User: How does an antibody grip a mostly helical surface where exposed tyrosines sit among charged side chains, many of them acidic? The target is CciR from Burkholderiaceae, possibly just one domain of it.

Target sequence: MAYLISAQFHFELHRLALVPSRRAAHLLTPRQLECLTWVARGKTSAEIGEILGCSRYTVDYHIEEAMEALNIRSRTAAAVHATVQGIIKP

Starting antibody Fv: VH: QVQLQQPGAELVKPGASVKLSCKASGYTSDVDAMHWVKQRPGRGLEWIGRIDLDTGRPAYNEKFKSKATLTVDKPSSTAYMALSSLTSADSAVYYCARELFTKEGPPFYWGQGTTLTVSS VL: QAVVTQESALTTSPGETVTLTCRSSTGAVTESHYANWVQEKPDHLFTGLIGGTSYRVPGVPARFSGSLIGDKAALTITGGQTEDEAIYFCALQYGVRSVFGGGTKLTVL

Modelled complex:
Amino acid sequence: MAYLISAQFHFELHRLALVPSRRAAHLLTPRQLECLTWVARGKTSAEIGEILGCSRYTVDYHIEEAMEALNIRSRTAAAVHATVQGIIKP
Amino acid sequence: QVQLQQPGAELVKPGASVKLSCKASGYTSDVDAMHWVKQRPGRGLEWIGRIDLDTGRPAYNEKFKSKATLTVDKPSSTAYMALSSLTSADSAVYYCARELFTKEGPPFYWGQGTTLTVSS
Amino acid sequence: QAVVTQESALTTSPGETVTLTCRSSTGAVTESHYANWVQEKPDHLFTGLIGGTSYRVPGVPARFSGSLIGDKAALTITGGQTEDEAIYFCALQYGVRSVFGGGTKLTVL
Repeated sequence: MAYLISAQFHFELHRLALVPSRRAAHLLTPRQLECLTWVARGKTSAEIGEILGCSRYTVDYHIEEAMEALNIRSRTAAAVHATVQGIIKP
Repeated sequence: QVQLQQPGAELVKPGASVKLSCKASGYTSDVDAMHWVKQRPGRGLEWIGRIDLDTGRPAYNEKFKSKATLTVDKPSSTAYMALSSLTSADSAVYYCARELFTKEGPPFYWGQGTTLTVSS
Repeated sequence: QAVVTQESALTTSPGETVTLTCRSSTGAVTESHYANWVQEKPDHLFTGLIGGTSYRVPGVPARFSGSLIGDKAALTITGGQTEDEAIYFCALQYGVRSVFGGGTKLTVL
């Protein structure tokens, strides 16, 4: 049952063209993609800031802009969406 | 020093449109945003929207989505707010406020405001 | 549509500590709301004081501090001065959008 549901979900994603799109990549800046990649790896904004050499406020700004561009209200959901769509590779 | 230059006043007729400017100078930052704020006497401050000064991507207060259009001219570091279909309710002081994203935090710097008078 | 609420007026005296609060209609104010505090003095002079809950803008006197207290954002003025008589606005961020409170008129007698 779980395998069949997962396979059907993947098929619907491909059918709806929700897997990597050059349009989706164009919606996000390189820095936004970078921040979401680290979110997908389970890092906090403070940790991402240390990694990237910027403040946690800068990281949060990038993540919020990415969330707005993707029309997603949760940073975890945005990271998951970007991963499933192939926009980022954590 | 961060400075924001706004025209002091604009006088326009009802039904017209106006484009208010806000020129930013001082710091160069990889990421910053320009906010626009309306103030009428006795009505406090209303956030109109913000625009990312690098990408030009705006975000709006829903109340102002059909009234205001935010743009930026990156070479001149000038943000613009166009207001359409002006009525007396649009008479107000309009501020730009620049949010910088520094390593230490996100300081805000405010312009002196433009007084817009919509007069028949 | 969120409503941000502040005390309409507060009175203090020189040397006293006063705390202004900023409440969200949506629930507790958190670090994700990036509370901002701005001071309005006569002739529409606006000065940013605090960004991102607690970051003091360069040049702002150390007597101004920002924090979260209970379910609210707070601006604390430690050892208030007569020149601190002003209107203080907070703004809370909800995603990419911001909402201002109604402002607190602080009187220093």

Reply: It has to cover the aromatic rings while giving nearby charges partners that make up for displaced water. All structures and binding changes here are computed by a model, not measured. Numbering runs sequentially along each chain; antibody residues are marked heavy or light, and unmarked residues are the target's.

User: Heavy D52 hydrogen-bonds to Y61 and lies near the like-charged E65, heavy G105 grazes Y57, and light Y34 rests against Y57 and hydrogen-bonds to D60. Which way does binding move with heavy D52->N/heavy G105->H/light Y34->G?

Reply: Sharply downward, in the prediction. The mutant has no reliable placement on the target. Removing the light Y34 ring and its hydrogen bond is a plausible cause, but the mutations cannot be separated. The starting design remains the current lead.

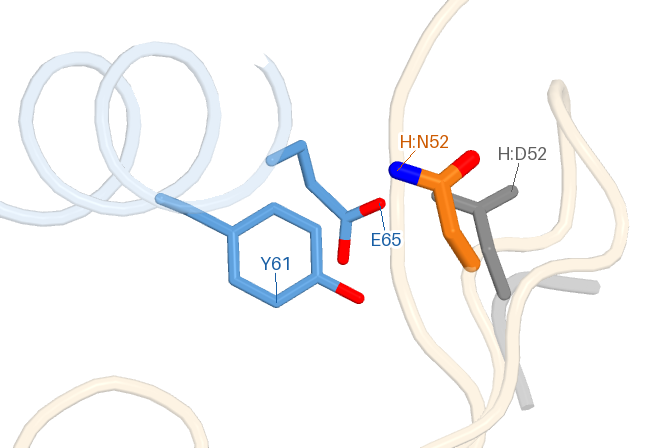
Heavy D52->N near Y61 and E65, with the old side chain gray, the new one orange and target residues blue. Here and below, any dashes link polar atoms that lie close in one sampled model; the discussion ignores those that don't recur across predictions.

User: Heavy A33, in CDR-H1, only just reaches Y61. What's the likely effect of heavy A33->M?

Reply: Likely no real change, so it is not kept. Methionine settles against Y61, but heavy T102 loses its backbone hydrogen bond to S55 and heavy R57 leaves A69. Gains and losses may cancel.

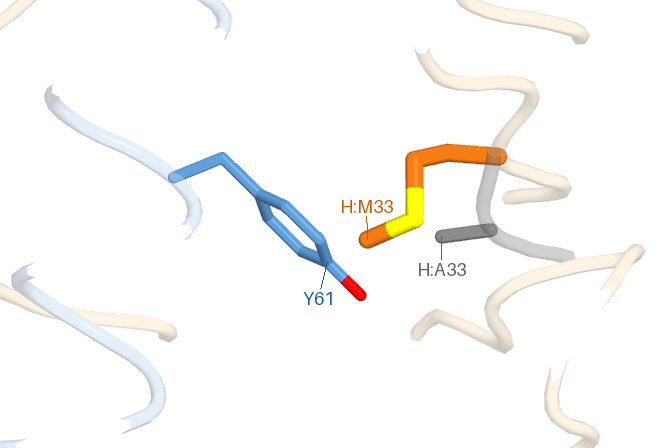
Heavy A33->M beside Y61.

User: Heavy V31 sits against Y61 and H62. Tighter or looser after heavy V31->W?

Reply: Much looser, the model predicts, and it finds no convincing arrangement for the complex. Tryptophan is probably too large for the space that valine fills.

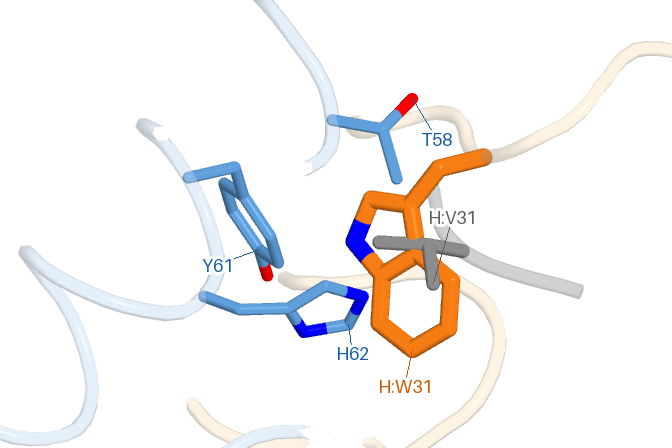
Heavy V31->W with T58, Y61 and H62.

User: Heavy R50 touches Y61 and forms a salt bridge with E65, light S54 has no consistent contact, and light R97 pairs with E68. Does heavy R50->K/light S54->R/light R97->K reduce binding?

Reply: Yes, it is predicted to, and the docking becomes uncertain. Lysine keeps the charge but lacks arginine's flat, multi-donor guanidinium group, which may matter against these glutamates. The new light-chain arginine could also be responsible.

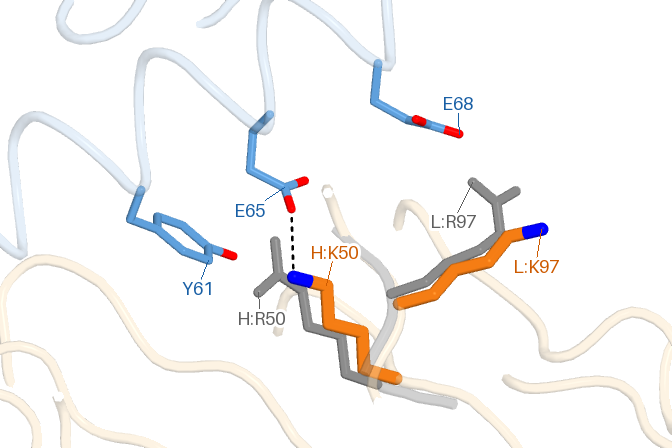
Heavy R50->K/light R97->K with Y61, E65 and E68.

User: Light G95, in CDR-L3, brushes E64. What's your verdict on light G95->R: a help, a hindrance or neither?

Reply: A predicted help, and this mutant becomes the current lead. The arginine lies against E64 and R73. Its added surface and its charge near an acidic patch seem to outweigh any repulsion from R73.

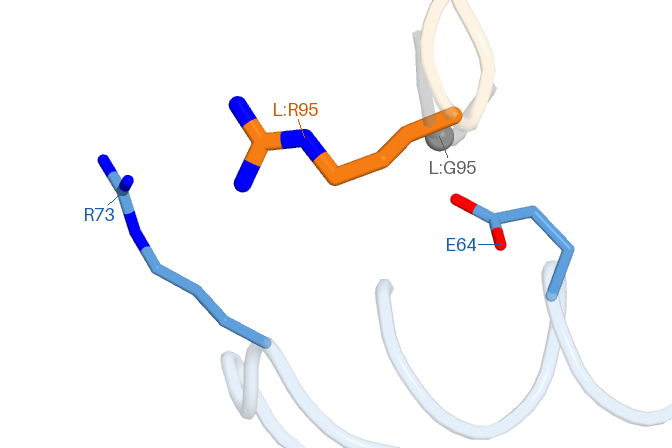
Light G95->R with E64 and R73.

User: Heavy R50 contacts Y61 and E65, light R95 contacts E64 and R73, and light V96 lies against E64 and E68. Does binding get worse or better with heavy R50->S/light R95->M/light V96->K?

Reply: Worse, most likely. The serine makes no lasting contact, the methionine moves to M67, and the lysine touches E64 and bridges to E65. Heavy R57 also loses the salt bridge it makes with E65 in the current lead. The lysine apparently cannot replace what the arginines supply.

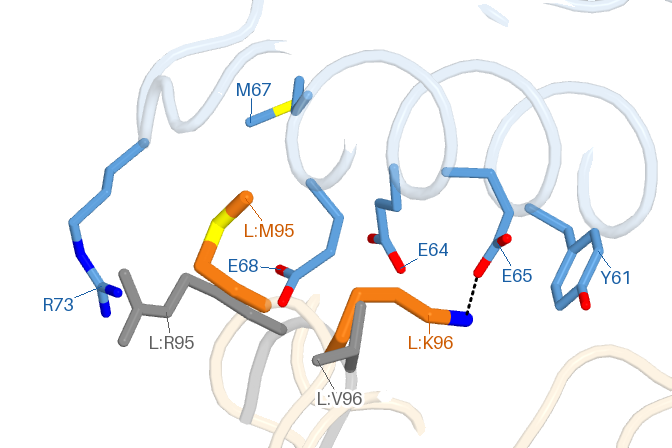
Light R95->M/light V96->K with Y61, E64, E65, M67, E68 and R73.

User: In CDR-H3, heavy F101 lies against Y57 and Y61, and heavy K103 skims G53 and S55. Light V96 touches E64 and E68. In which direction does heavy F101->M/heavy K103->L/light V96->R shift binding?

Reply: Computed binding deteriorates greatly. Methionine still meets both tyrosines, leucine reaches C54, and arginine contacts Y61 and E64 while bridging to E65. However, heavy R50 leaves Y61 and heavy R57 loses its E65 bridge. These rearrangements do not clearly explain so large a drop or single out a mutation.

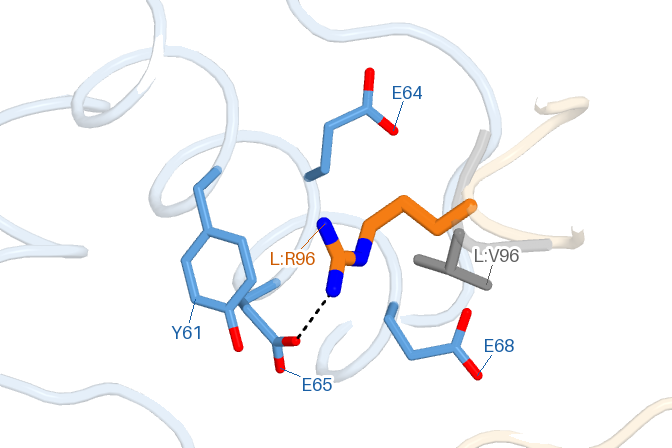
Light V96->R with Y61, E64, E65 and E68.

User: Light R95 rests against E64 and R73. What would light R95->A probably do?

Reply: Likely a large loss in binding. Alanine hardly reaches E64, much like the original glycine. This single change supports the idea that the position benefits from arginine's length, its charge or both.

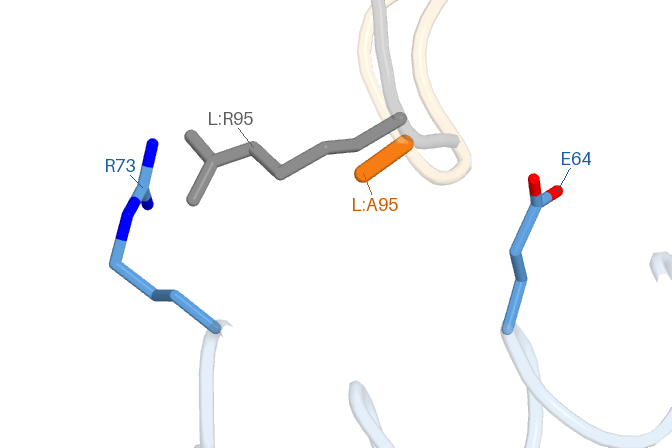
Light R95->A with E64 and R73.

User: Heavy P106 sits against Y57. Is binding tighter or looser with heavy P106->V?

Reply: Looser, by prediction. Valine still touches Y57 and heavy R57 gains a hydrogen bond to the L27 backbone, but the bond from the light G52 backbone to Y57 disappears. Proline's rigidity may help hold that tyrosine between the chains.

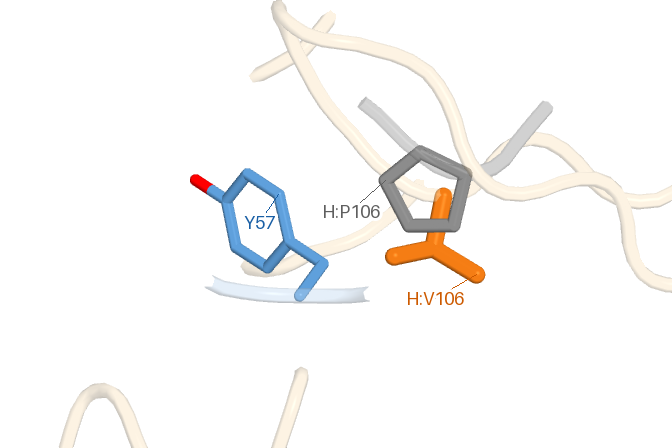
Heavy P106->V beside Y57.

User: Heavy R57 bridges to E65, heavy K103 skims G53 and S55, and light Y34 contacts Y57 and hydrogen-bonds to D60. Does heavy R57->K/heavy K103->E/light Y34->F weaken binding?

Reply: Yes, modelled binding falls. The lysine only grazes E65 and A69, and the glutamate scarcely meets S55. Phenylalanine keeps the ring contacts but has no hydroxyl for D60. Although light V96 now touches E65, the lost salt bridge and hydrogen bond probably count for more.

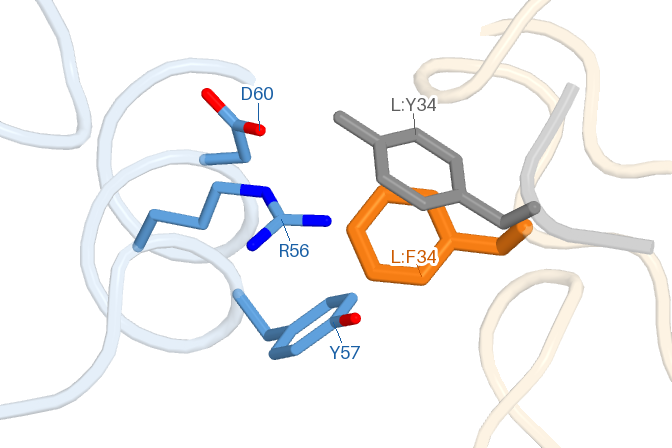
Light Y34->F with R56, Y57 and D60.

User: Heavy G105 makes only glancing contact with Y57. Is heavy G105->F a help, a hindrance or neither?

Reply: A hindrance, according to the model. The ring meets Y57, heavy E99 gains a hydrogen bond to that tyrosine, and heavy D30 pairs with R31. Yet the light G52 bond to Y57 and the heavy R57 bridge to E65 both go. The extra bulk may shift the interface.

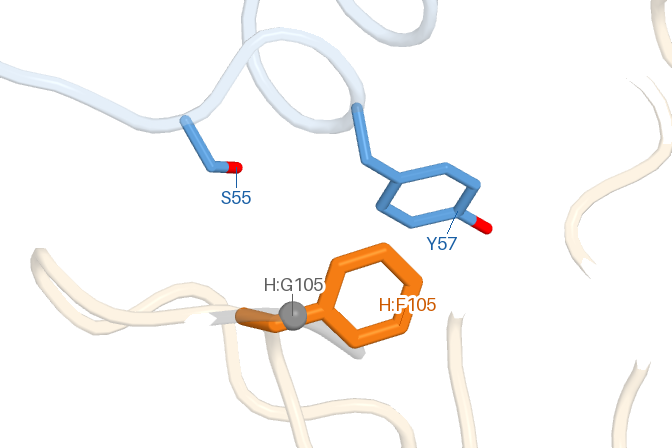
Heavy G105->F with S55 and Y57.

User: At that same glycine beside Y57, is binding worse or better with heavy G105->N?

Reply: Most likely worse. Asparagine merely brushes S55 and Y57, so the contacts offer little explanation. With both an aromatic and a small polar replacement disfavored, the loop may need backbone angles that glycine adopts most easily.

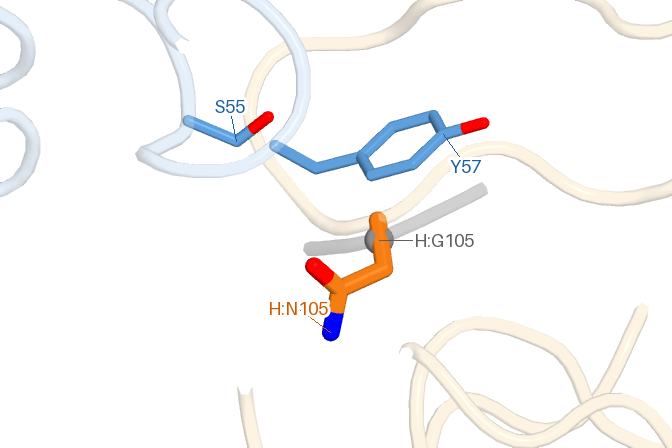
Heavy G105->N with S55 and Y57.

User: Heavy R50 engages Y61 and E65, heavy F101 touches Y57 and Y61, and heavy E104 has no regular partner. Which way does binding go with heavy R50->N/heavy F101->P/heavy E104->D?

Reply: Steeply downward in the prediction, with no dependable binding geometry. Asparagine cannot form the E65 salt bridge, and proline may distort CDR-H3. Either could contribute.

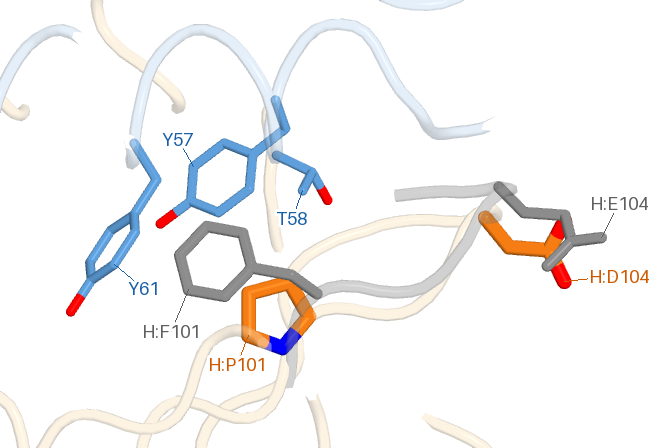
Heavy F101->P/heavy E104->D with Y57, T58 and Y61.

User: What's the likely effect of heavy F101->Y alone, where the phenylalanine contacts Y57 and Y61?

Reply: Likely a loss in binding. The new ring touches the same tyrosines, so the contacts do not show why. Perhaps the hydroxyl lengthens an already large side chain without finding a partner.

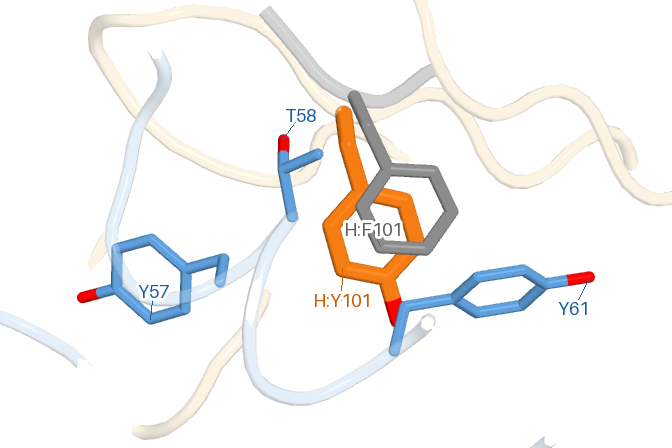
Heavy F101->Y with Y57, T58 and Y61.

User: Heavy A33 just reaches Y61, heavy K103 skims G53 and S55, and light V96 lies against E64 and E68. Tighter or looser after heavy A33->L/heavy K103->M/light V96->R?

Reply: Predicted to be much tighter, making this the current lead. Leucine contacts Y61, methionine contacts C54, and arginine keeps valine's contacts while bridging to E65 and E68. Heavy R50 leaves Y61, and heavy D52 is no longer close to E65. Nonpolar contact and charge pairing plausibly combine here. Light V96->R also appears in the earlier mutant that fares badly, where it makes no E68 bridge, so it cannot take the credit alone.

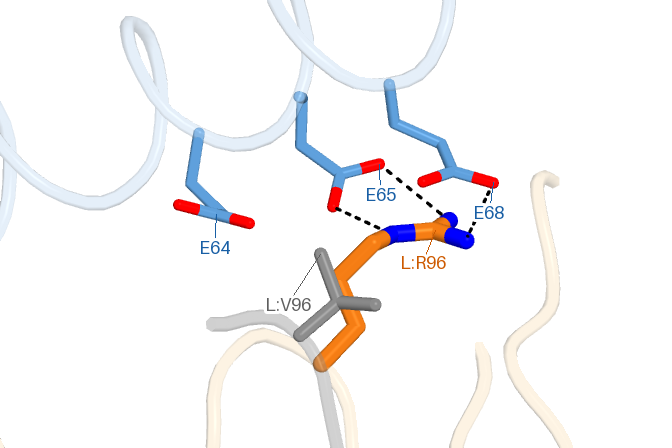
Light V96->R with E64, E65 and E68.

User: In this lead, heavy F101 touches Y57, T58 and Y61, while heavy E104 and heavy P107 have no stable contacts. Does heavy F101->V/heavy E104->G/heavy P107->V reduce binding?

Reply: No, it increases predicted binding, and the mutant becomes the current lead. Heavy V101 keeps Y57 and T58, heavy G104 grazes Y57, and heavy V107 stays out of contact. Heavy D30 and heavy V31 now reach T58, and heavy D30 hydrogen-bonds to H62. A slimmer CDR-H3 may let CDR-H1 approach, though no mutation is tested separately.

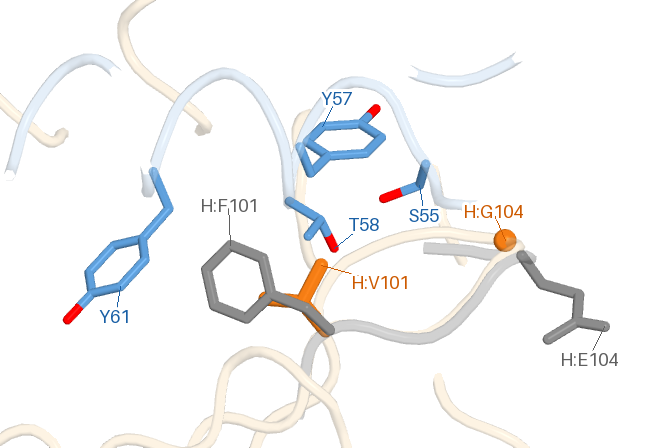
Heavy F101->V/heavy E104->G with S55, Y57, T58 and Y61.

User: Heavy V101 rests against Y57 and T58. Does heavy V101->H help, hinder or do neither?

Reply: Neither, really, in the prediction, so valine stays. Histidine touches Y57 and hydrogen-bonds to T58, and light E31 gains a bond to Y57, but heavy T102 loses its bond to S55. The exchange looks roughly even.

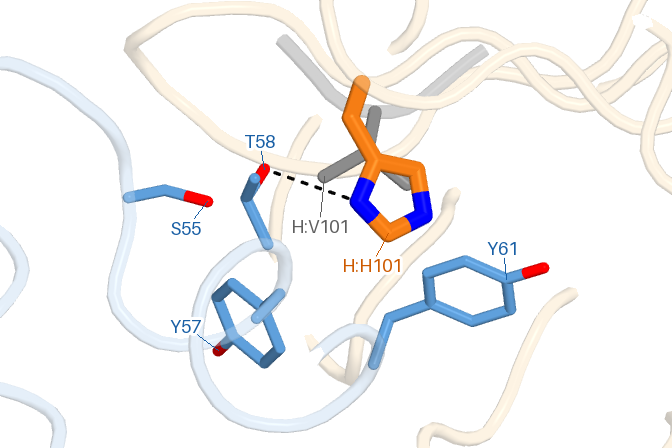
Heavy V101->H with S55, Y57, T58 and Y61.

User: Which design is best overall?

Reply: The one carrying heavy A33->L/F101->V/K103->M/E104->G/P107->V and light G95->R/V96->R. Its interface is modelled with confidence, and its predicted binding is far better than at the start.

Its sequence: VH: QVQLQQPGAELVKPGASVKLSCKASGYTSDVDLMHWVKQRPGRGLEWIGRIDLDTGRPAYNEKFKSKATLTVDKPSSTAYMALSSLTSADSAVYYCARELVTMGGPVFYWGQGTTLTVSS VL: QAVVTQESALTTSPGETVTLTCRSSTGAVTESHYANWVQEKPDHLFTGLIGGTSYRVPGVPARFSGSLIGDKAALTITGGQTEDEAIYFCALQYRRRSVFGGGTKLTVL

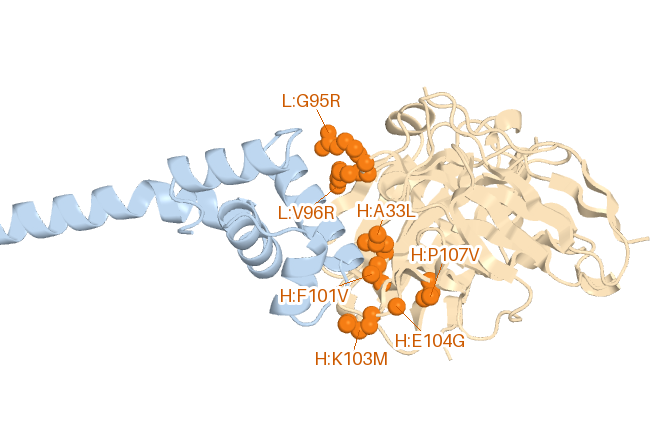
The whole final complex, with the target pale blue, the binder pale orange and side chains that differ from the start as orange spheres.

User: So what does this target want from a binder?

Reply: The predictions favor arginines facing the acidic patch: light R95 pairs with E64, light R96 with E65 and E68, and heavy R50 and heavy R57 with E65. Acidic residues answer the target's arginines, heavy D30 at R31 and light E31 at R56.

Around the tyrosines, they favor moderately sized nonpolar side chains: heavy V31 and heavy L33 at Y61, and heavy V101 and heavy P106 at Y57, with heavy M103 covering nearby G53 and C54. Histidine serves about equally at heavy 101. Hydrogen bonds complete the fit, from light Y34 to D60, heavy D52 to Y61, and the backbones of heavy T102 and light G52 to S55 and Y57.

Single mutations argue against tryptophan at heavy 31, tyrosine at heavy 101, alanine at light 95, and replacing heavy G105 or heavy P106. Combined mutations suggest, less firmly, keeping heavy R50, heavy R57 and light Y34. Above all, the predictions favor new contacts that leave the existing salt bridges and hydrogen bonds intact.